The starting design is a 75-residue helical minibinder that lays its first helix across a patch of loops and helices on the methylated-DNA--protein-cysteine methyltransferase from Marinitoga.

Target sequence: MEIFVITTEAGSIKGFVKNNKIIEIKFYNDYLEEYYDNHTALFYKTIKKYFKGYDVLDELPYEKYFKTVFEERVMKTLKNKVLFGHVVSYGELAVMAGYPRAARAVGTVMAHNNLPLIFPCHRVIKSDGRIGNFGPGQHWKEFLLKIEKYIV

Starting binder: MTESEEQILKKTLILERNTKLNLEWMPKMSPEEQRDTLIEMGLALAKYITDVAELRKKAAQERRDIAAGRLPPRR

Folding the sequences together gives this model.
């Protein structure tokens, strides 16, 4: 298993790559030393371009096993329908995924997302327009939405 | 719109955004970075053209299938 580390003004991201596919992303509030090797260079460079504002994350190969049909539908709907620079509410995503009364369960799926950025849970906000919680900290969610120019 | 037509729109928006950024950044790049970026832009455009051509064929089939009742209209 190979890794890369990217450091931003919001903190650091560590990515885990196996068999030329990203399998996990972890966010850190610490400012770690940047790192990549020959196996992770593509992932490192592509995600660096994302932090410059490029819409490029769909290029990244990933491996994800979904535990339930519900999780799979929510996550794939999020990735495929909630585009760079746009947001939805938890309830809106539930409706879009075909589960109109499941907003709370959508929130649980977002909280357990082990491939943030690839499955863009930072684009899911509260129905009243507040950004809401984000596992690594709300400042990361604000930073990502700023990168995507949803907020200033 | 059909599913394939939605994909064409998505690919168009991505190409537009990334092209605008490349043009904005180009003056700040080294000559080597500029050359590499121009090559990448050309490859991205070529891929876009071929992908859209294939998606247009699929969209035509999807429209025929909708008209024949083999597919439901998009929501």
């Amino acid at each position: 298993m190979e890794i890369f580390v990217i450091t931003t003004e919001a903190g650091s991201i560590k990515g885990f790559v196996k068999n030329n596919k990203i399998i996990e992303i972890k966010f850190y509030n610490d400012y770690l030393e940047e790192y990549y090797d020959n196996h992770t260079a593509l992932f490192y460079k592509t995600i660096k371009k994302y932090f410059k504002g490029y819409d490029v994350l769909d290029e990244l190969p990933y491996e994800k096993y979904f535990k339930t049909v519900f999780e799979e539908r929510v996550m794939k709907t999020l990735k495929n329908k909630v585009l760079f620079g746009h947001v939805v509410s938890y309830g809106e995503l539930a409706v879009m995924a075909g589960y109109p009364r499941a907003a709370r369960a959508v929130g649980t799926v977002m909280a357990h997302n082990n491939l943030p950025l690839i499955f863009p849970c930072h684009r899911v906000i509260k129905s009243d327009g507040r950004i809401g919680n984000f596992g690594p900290g709300q400042h990361w969610k604000e930073f990502l939405l700023k990168i995507e120019k949803y907020i200033v | 719109m059909t599913e394939s037509e939605e994909q064409i729109l998505k690919k168009t928006l991505i190409l537009e955004r990334n092209t605008k950024l490349n043009l904005e950044w180009m003056p700040k790049m080294s000559p080597e970075e500029q050359r590499d970026t121009l090559i990448e832009m050309g490859l991205a455009l070529a891929k876009y053209i071929t992908d859209v051509a294939e998606l247009r064929k699929k969209a035509a089939q999807e429209r025929r299938d909708i008209a024949a009742g083999r597919l439901p209209p998009r929501r």

Every structure and every statement about binding here comes from computation, not experiment.

In the middle of that helix, binder Ile14, Asn18, Leu21 and Asn22 cover the target loop running from Gly53 to Asp55, while binder Arg17 rests on target Phe84. Salt bridges surround this patch, joining binder Glu6, Lys10 and Glu40 to target Lys81, Asp58 and Lys49, respectively. Each trial modifies the best design so far, called the parent.

## Trial 1: L21F

Binder Leu21, which lies against target Gly53 and Tyr54, becomes phenylalanine. The substitution is predicted to diminish binding. The variant has no reliable pose, so its contacts are unknown, but a rigid ring may fit this loop less well than leucine.

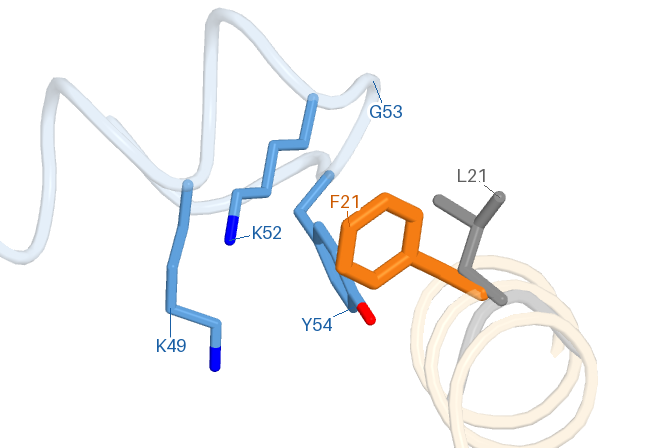
L21F laid onto the parent's pose, with the old side chain gray, the new one orange, and target Lys49, Lys52, Gly53 and Tyr54 blue. Dashes in these pictures mark polar contacts in a single prediction; the description keeps to bonds found in a majority of the models.

## Trial 2: L21W

Tryptophan takes the same leucine's place over target Gly53 and Tyr54. Predicted affinity falls. The binder cannot be placed with confidence, and the shared result suggests little room for aromatic bulk this close to the target backbone.

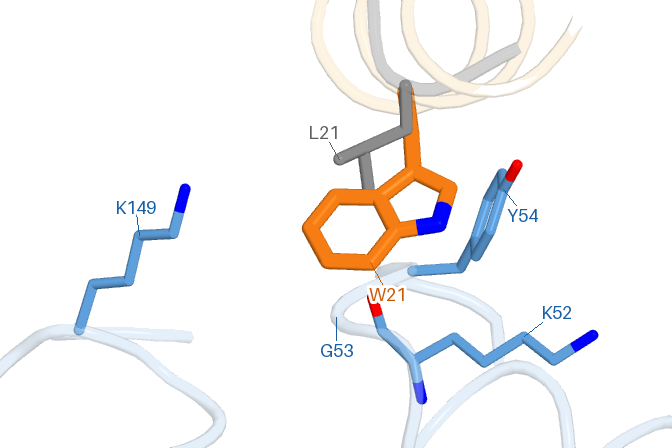
L21W on the parent's pose, with target Lys52, Gly53, Tyr54 and Lys149.

## Trial 3: N18I

Binder Asn18 contacts target Tyr54 and hydrogen bonds to the backbone of Asp55. Isoleucine here is computed to be unfavorable. No dependable complex emerges, plausibly because a hydrocarbon side chain cannot supply that hydrogen bond.

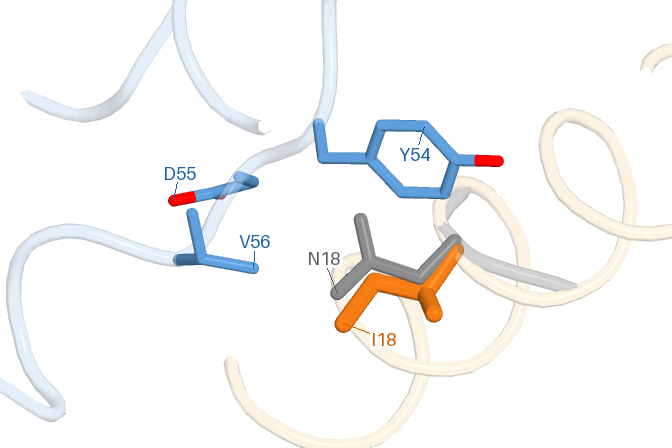
N18I on the parent's pose, with target Tyr54, Asp55 and Val56.

## Trial 4: E6R and K10L

These substitutions replace binder Glu6, paired with target Lys81, and binder Lys10, which pairs with target Asp58 and leans on Leu83. Together they are predicted to diminish binding. The pose is uncertain. Arginine could repel Lys81 and leucine cannot form a salt bridge, but the effects cannot be separated.

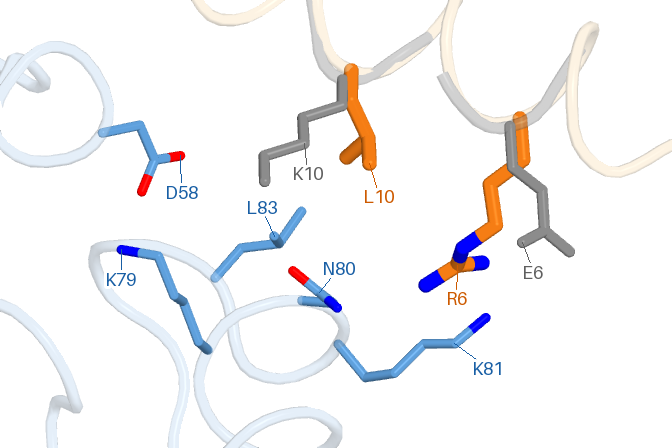
K10L and E6R on the parent's pose, with target Asp58, Lys79, Asn80, Lys81 and Leu83.

## Trial 5: R17F and N22L

Binder Arg17 rests on target Phe84, and binder Asn22 touches and hydrogen bonds to target Tyr54. With phenylalanine and leucine in their places, predicted affinity falls. There is no trustworthy pose to inspect, though lost polarity at either site could be responsible.

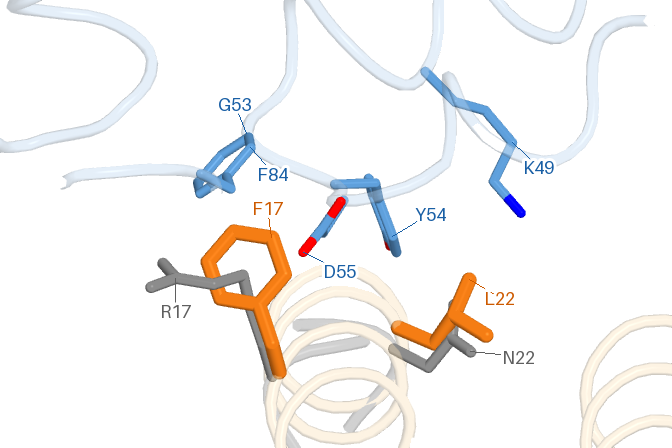
R17F and N22L on the parent's pose, with target Lys49, Gly53, Tyr54, Asp55 and Phe84.

## Trial 6: N18D

Aspartate replaces binder Asn18, the residue against target Tyr54 and the Asp55 backbone. The change is computed to be unfavorable, and the binder's placement is unresolved. Aspartate keeps the shape but, like isoleucine, lacks the amide's hydrogen bond donor, which is probably what matters. Its charge may also repel Asp55.

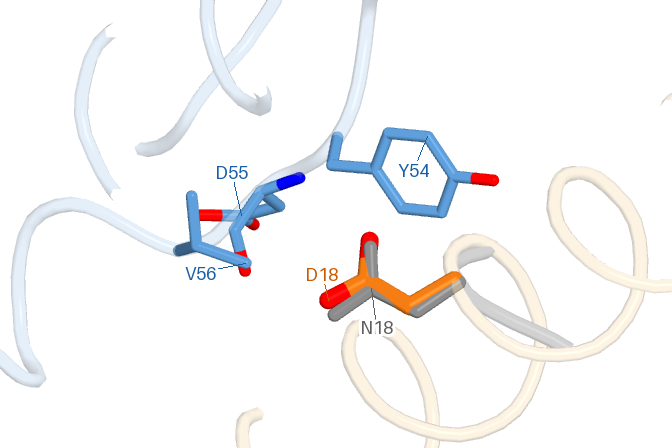
N18D on the parent's pose, with target Tyr54, Asp55 and Val56.

## Trial 7: E6N and E40Q

Neutral amides replace binder Glu6 and Glu40, the partners of target Lys81 and Lys49. Predicted affinity falls, with no convincing docked arrangement. Weaker attraction to this lysine-rich surface is a reasonable guess, although neither substitution can be singled out.

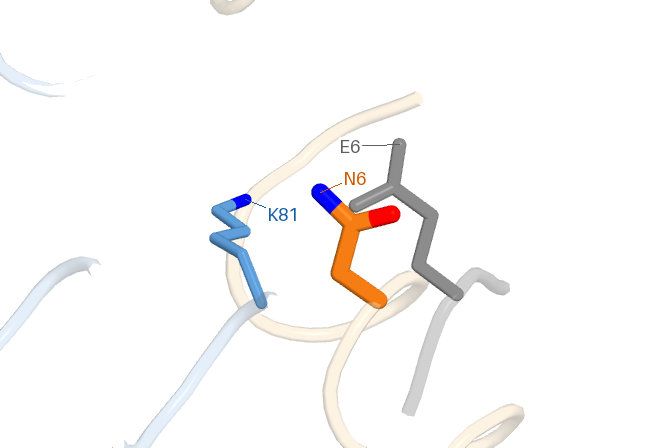
E6N with target Lys81.

## Trial 8: R17L

Binder Arg17, the contact for target Phe84, becomes leucine. This is predicted to diminish binding. The new contacts cannot be read reliably. Leucine usually suits an aromatic neighbor, so arginine's reach or charge may be contributing.

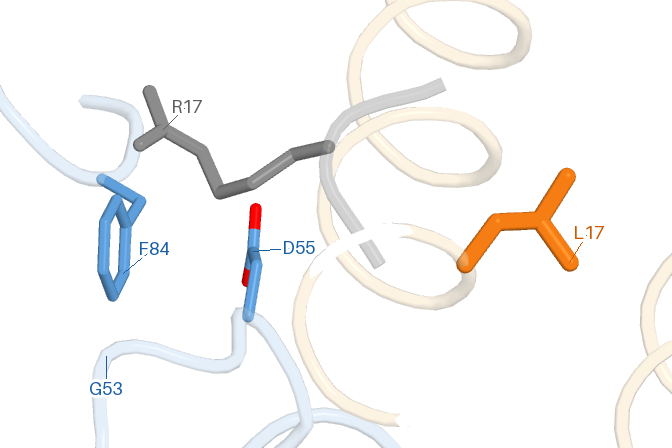
R17L on the parent's pose, with target Gly53, Asp55 and Phe84.

## Trial 9: L21F and R74I

Phenylalanine again replaces binder Leu21 over target Gly53 and Tyr54, while isoleucine replaces binder Arg74, a loop residue near the similarly charged target Lys81. The pair is computed to be unfavorable and yields no settled pose. Any relief from repulsion apparently fails to offset L21F.

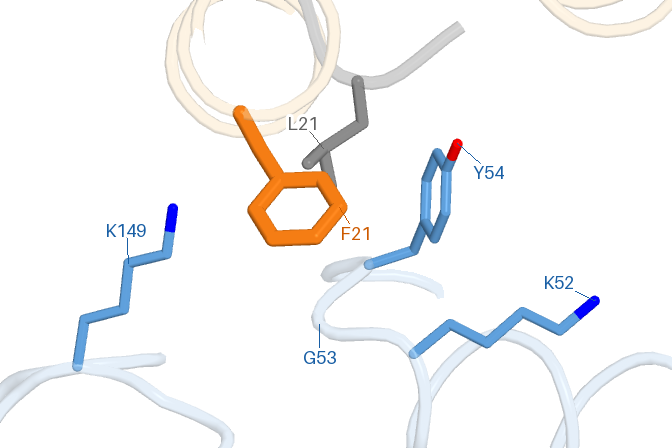
L21F with target Lys52, Gly53, Tyr54 and Lys149.

## Trial 10: E6V

Binder Glu6, salt-bridged to target Lys81, becomes valine. Predicted affinity falls. The geometry is uncertain, but in this parent the cost could come from the missing charge pair or from valine's poor fit in helices.

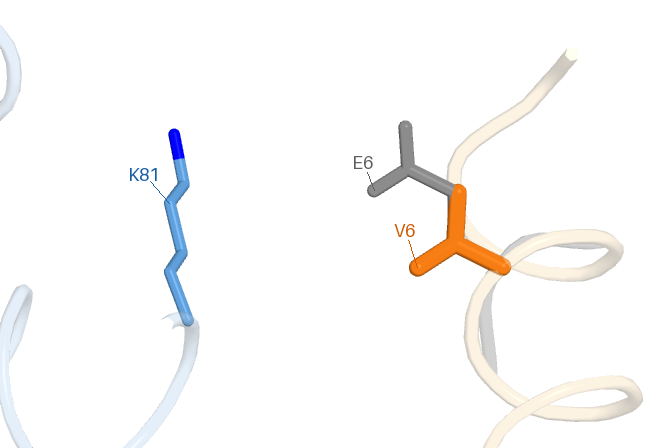
E6V with target Lys81.

## Trial 11: R17A

Alanine replaces binder Arg17 beside target Phe84. The substitution is predicted to diminish binding. No clear pose results. As with leucine, the likely explanation is a loss of length, positive charge or both.

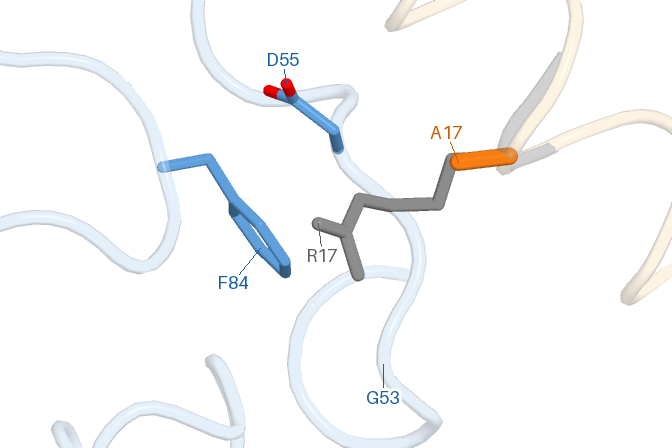
R17A with target Gly53, Asp55 and Phe84.

## Trial 12: I14Y and R17Y

Tyrosines replace binder Ile14, which sits on target Asp55, and binder Arg17, on target Phe84. The combination is computed to be unfavorable, so the starting design remains the parent. Without a credible pose, crowding at position 14 and loss of the arginine are both possible causes.

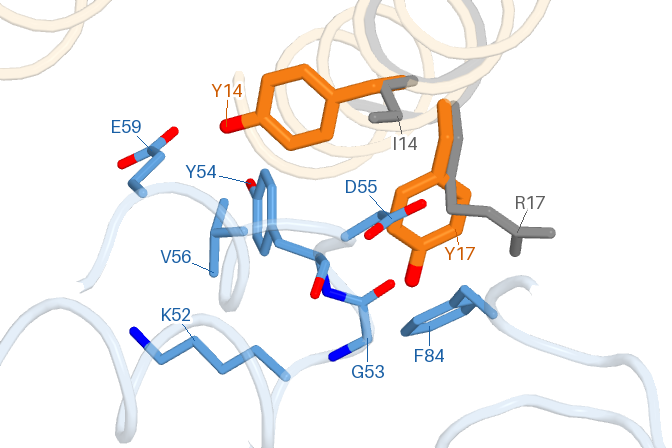
I14Y and R17Y on the parent's pose, with target Lys52, Gly53, Tyr54, Asp55, Val56, Glu59 and Phe84.

## Trial 13: I14A and D36E

Binder Ile14, against target Asp55, becomes alanine, and binder Asp36, on the second helix with no persistent target contact, becomes glutamate. Predicted affinity rises sharply, and both substitutions carry forward.

Ala14 still touches Asp55, Glu36 has no lasting partner on the target, and binder Lys10 gains a hydrogen bond to the backbone of target Lys79. A small, helix-favoring residue may let the helix seat better, but a contribution from D36E cannot be excluded.

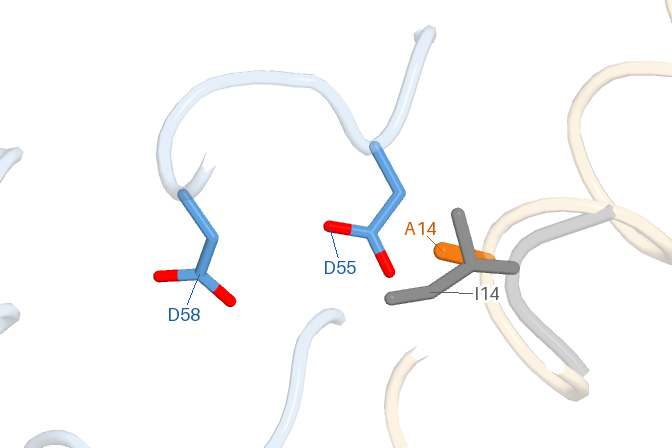
I14A with target Asp55 and Asp58.

## Trial 14: K10Y and R75H

Tyrosine replaces binder Lys10, which now engages target Asp58, Leu83 and the Lys79 backbone. Histidine replaces binder Arg75, which only grazes target Met96. The pair is predicted to diminish binding and is dropped.

Tyr10 keeps the Leu83 contact but loses the salt bridge and hydrogen bond, while His75 makes no consistent contact. Losing the lysine's polar interactions seems the likelier cause, though it is not tested alone.

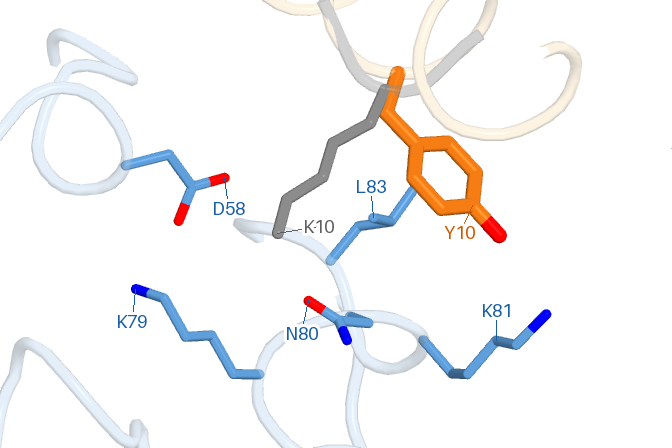
K10Y with target Asp58, Lys79, Asn80, Lys81 and Leu83.

## Trial 15: E6I and N22D

Binder Glu6, which in this parent only brushes target Lys81, becomes isoleucine. Binder Asn22, touching and hydrogen bonded to target Tyr54, becomes aspartate. The result is computed to be favorable and becomes the parent.

Ile6 lightly touches target Asn80, and Asp22 preserves the interactions with Tyr54, so the contacts do not clearly explain the gain. Glu6 may be dispensable once its salt bridge has faded, and a carboxylate may accept a stronger hydrogen bond from tyrosine.

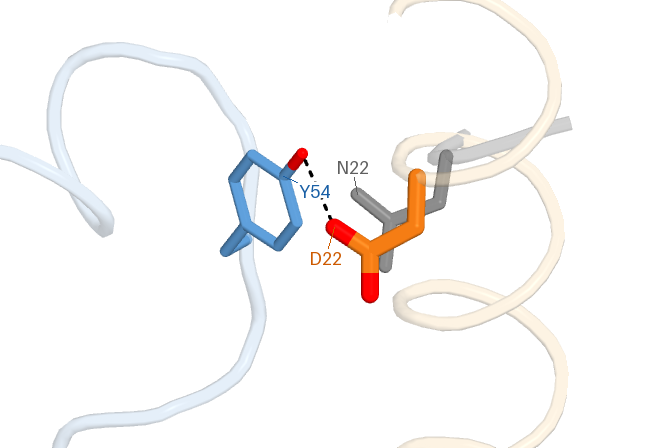
N22D with target Tyr54.

## Trial 16: W25R

Arginine replaces binder Trp25, which makes only glancing contact with target Tyr54. This is predicted to boost binding, and the substitution is kept.

Arg25 hydrogen bonds to the backbone of target Lys52. Elsewhere, binder Ile6 settles against target Asn80, binder Lys10 hydrogen bonds to that same residue, and binder Arg17 forms a salt bridge with target Asp55. Binder Arg74 is no longer close to target Lys81. The long, flexible donor probably anchors this end of the helix and adjusts how the rest lies.

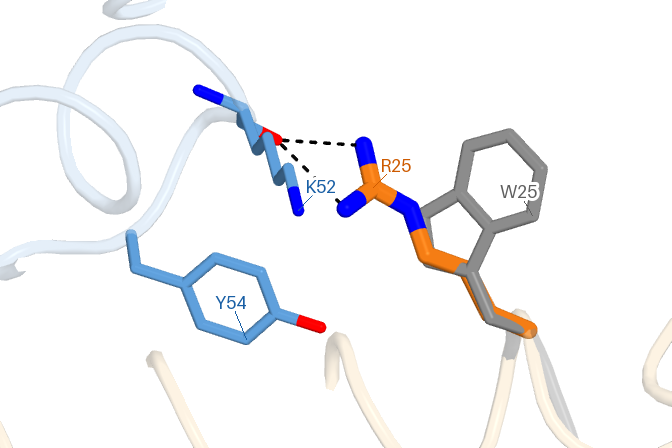
W25R with the old binder laid onto the new pose, showing target Lys52 and Tyr54.

## The resulting design

The best design comes from trial 16 and carries E6I, I14A, N22D, W25R and D36E. Its predicted binding is far better than the starting design's, and its interface is modelled with confidence.

Final binder: MTESEIQILKKTLALERNTKLDLERMPKMSPEEQRETLIEMGLALAKYITDVAELRKKAAQERRDIAAGRLPPRR

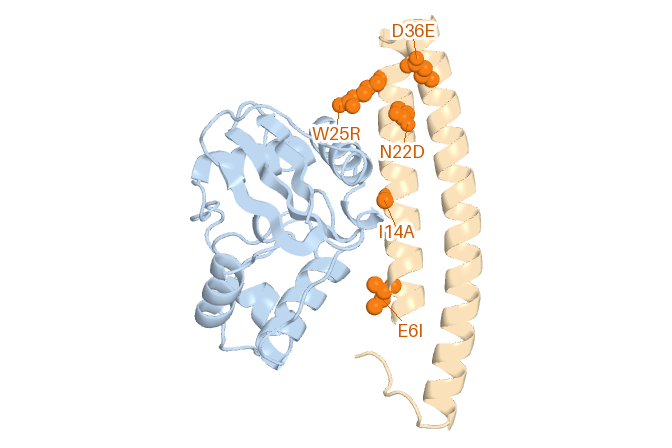
The whole final complex, with the target pale blue, the binder pale orange and side chains that differ from the start as orange spheres.

## What this target wants

The predictions favor a helix that fits closely over the target loop from Lys52 to Asp55 and hydrogen bonds to its backbone. On the binder, that means an amide at position 18, leucine at 21 and arginine at 25. Arginine is also preferred at 17, where it can both lie on target Phe84 and pair with Asp55.

Support for the other positions comes from paired substitutions and modelled contacts, so it is less direct. It points to a small residue at binder position 14 and a hydrogen bonding partner for target Tyr54 at 22. Binder Lys10 links target Asp58, Asn80 and the Lys79 backbone, binder Ile6 and Gln7 also meet Asn80, and binder Glu40 pairs with target Lys49.

The predictions disfavor aromatic rings at binder position 21, removing the amide at 18, and trading Arg17 or, less certainly, Lys10 for hydrophobic or aromatic residues. Position 6 appears to depend on context: every replacement lowers predicted affinity while Glu6 holds a salt bridge, yet isoleucine is part of a favorable pair once that bridge is gone.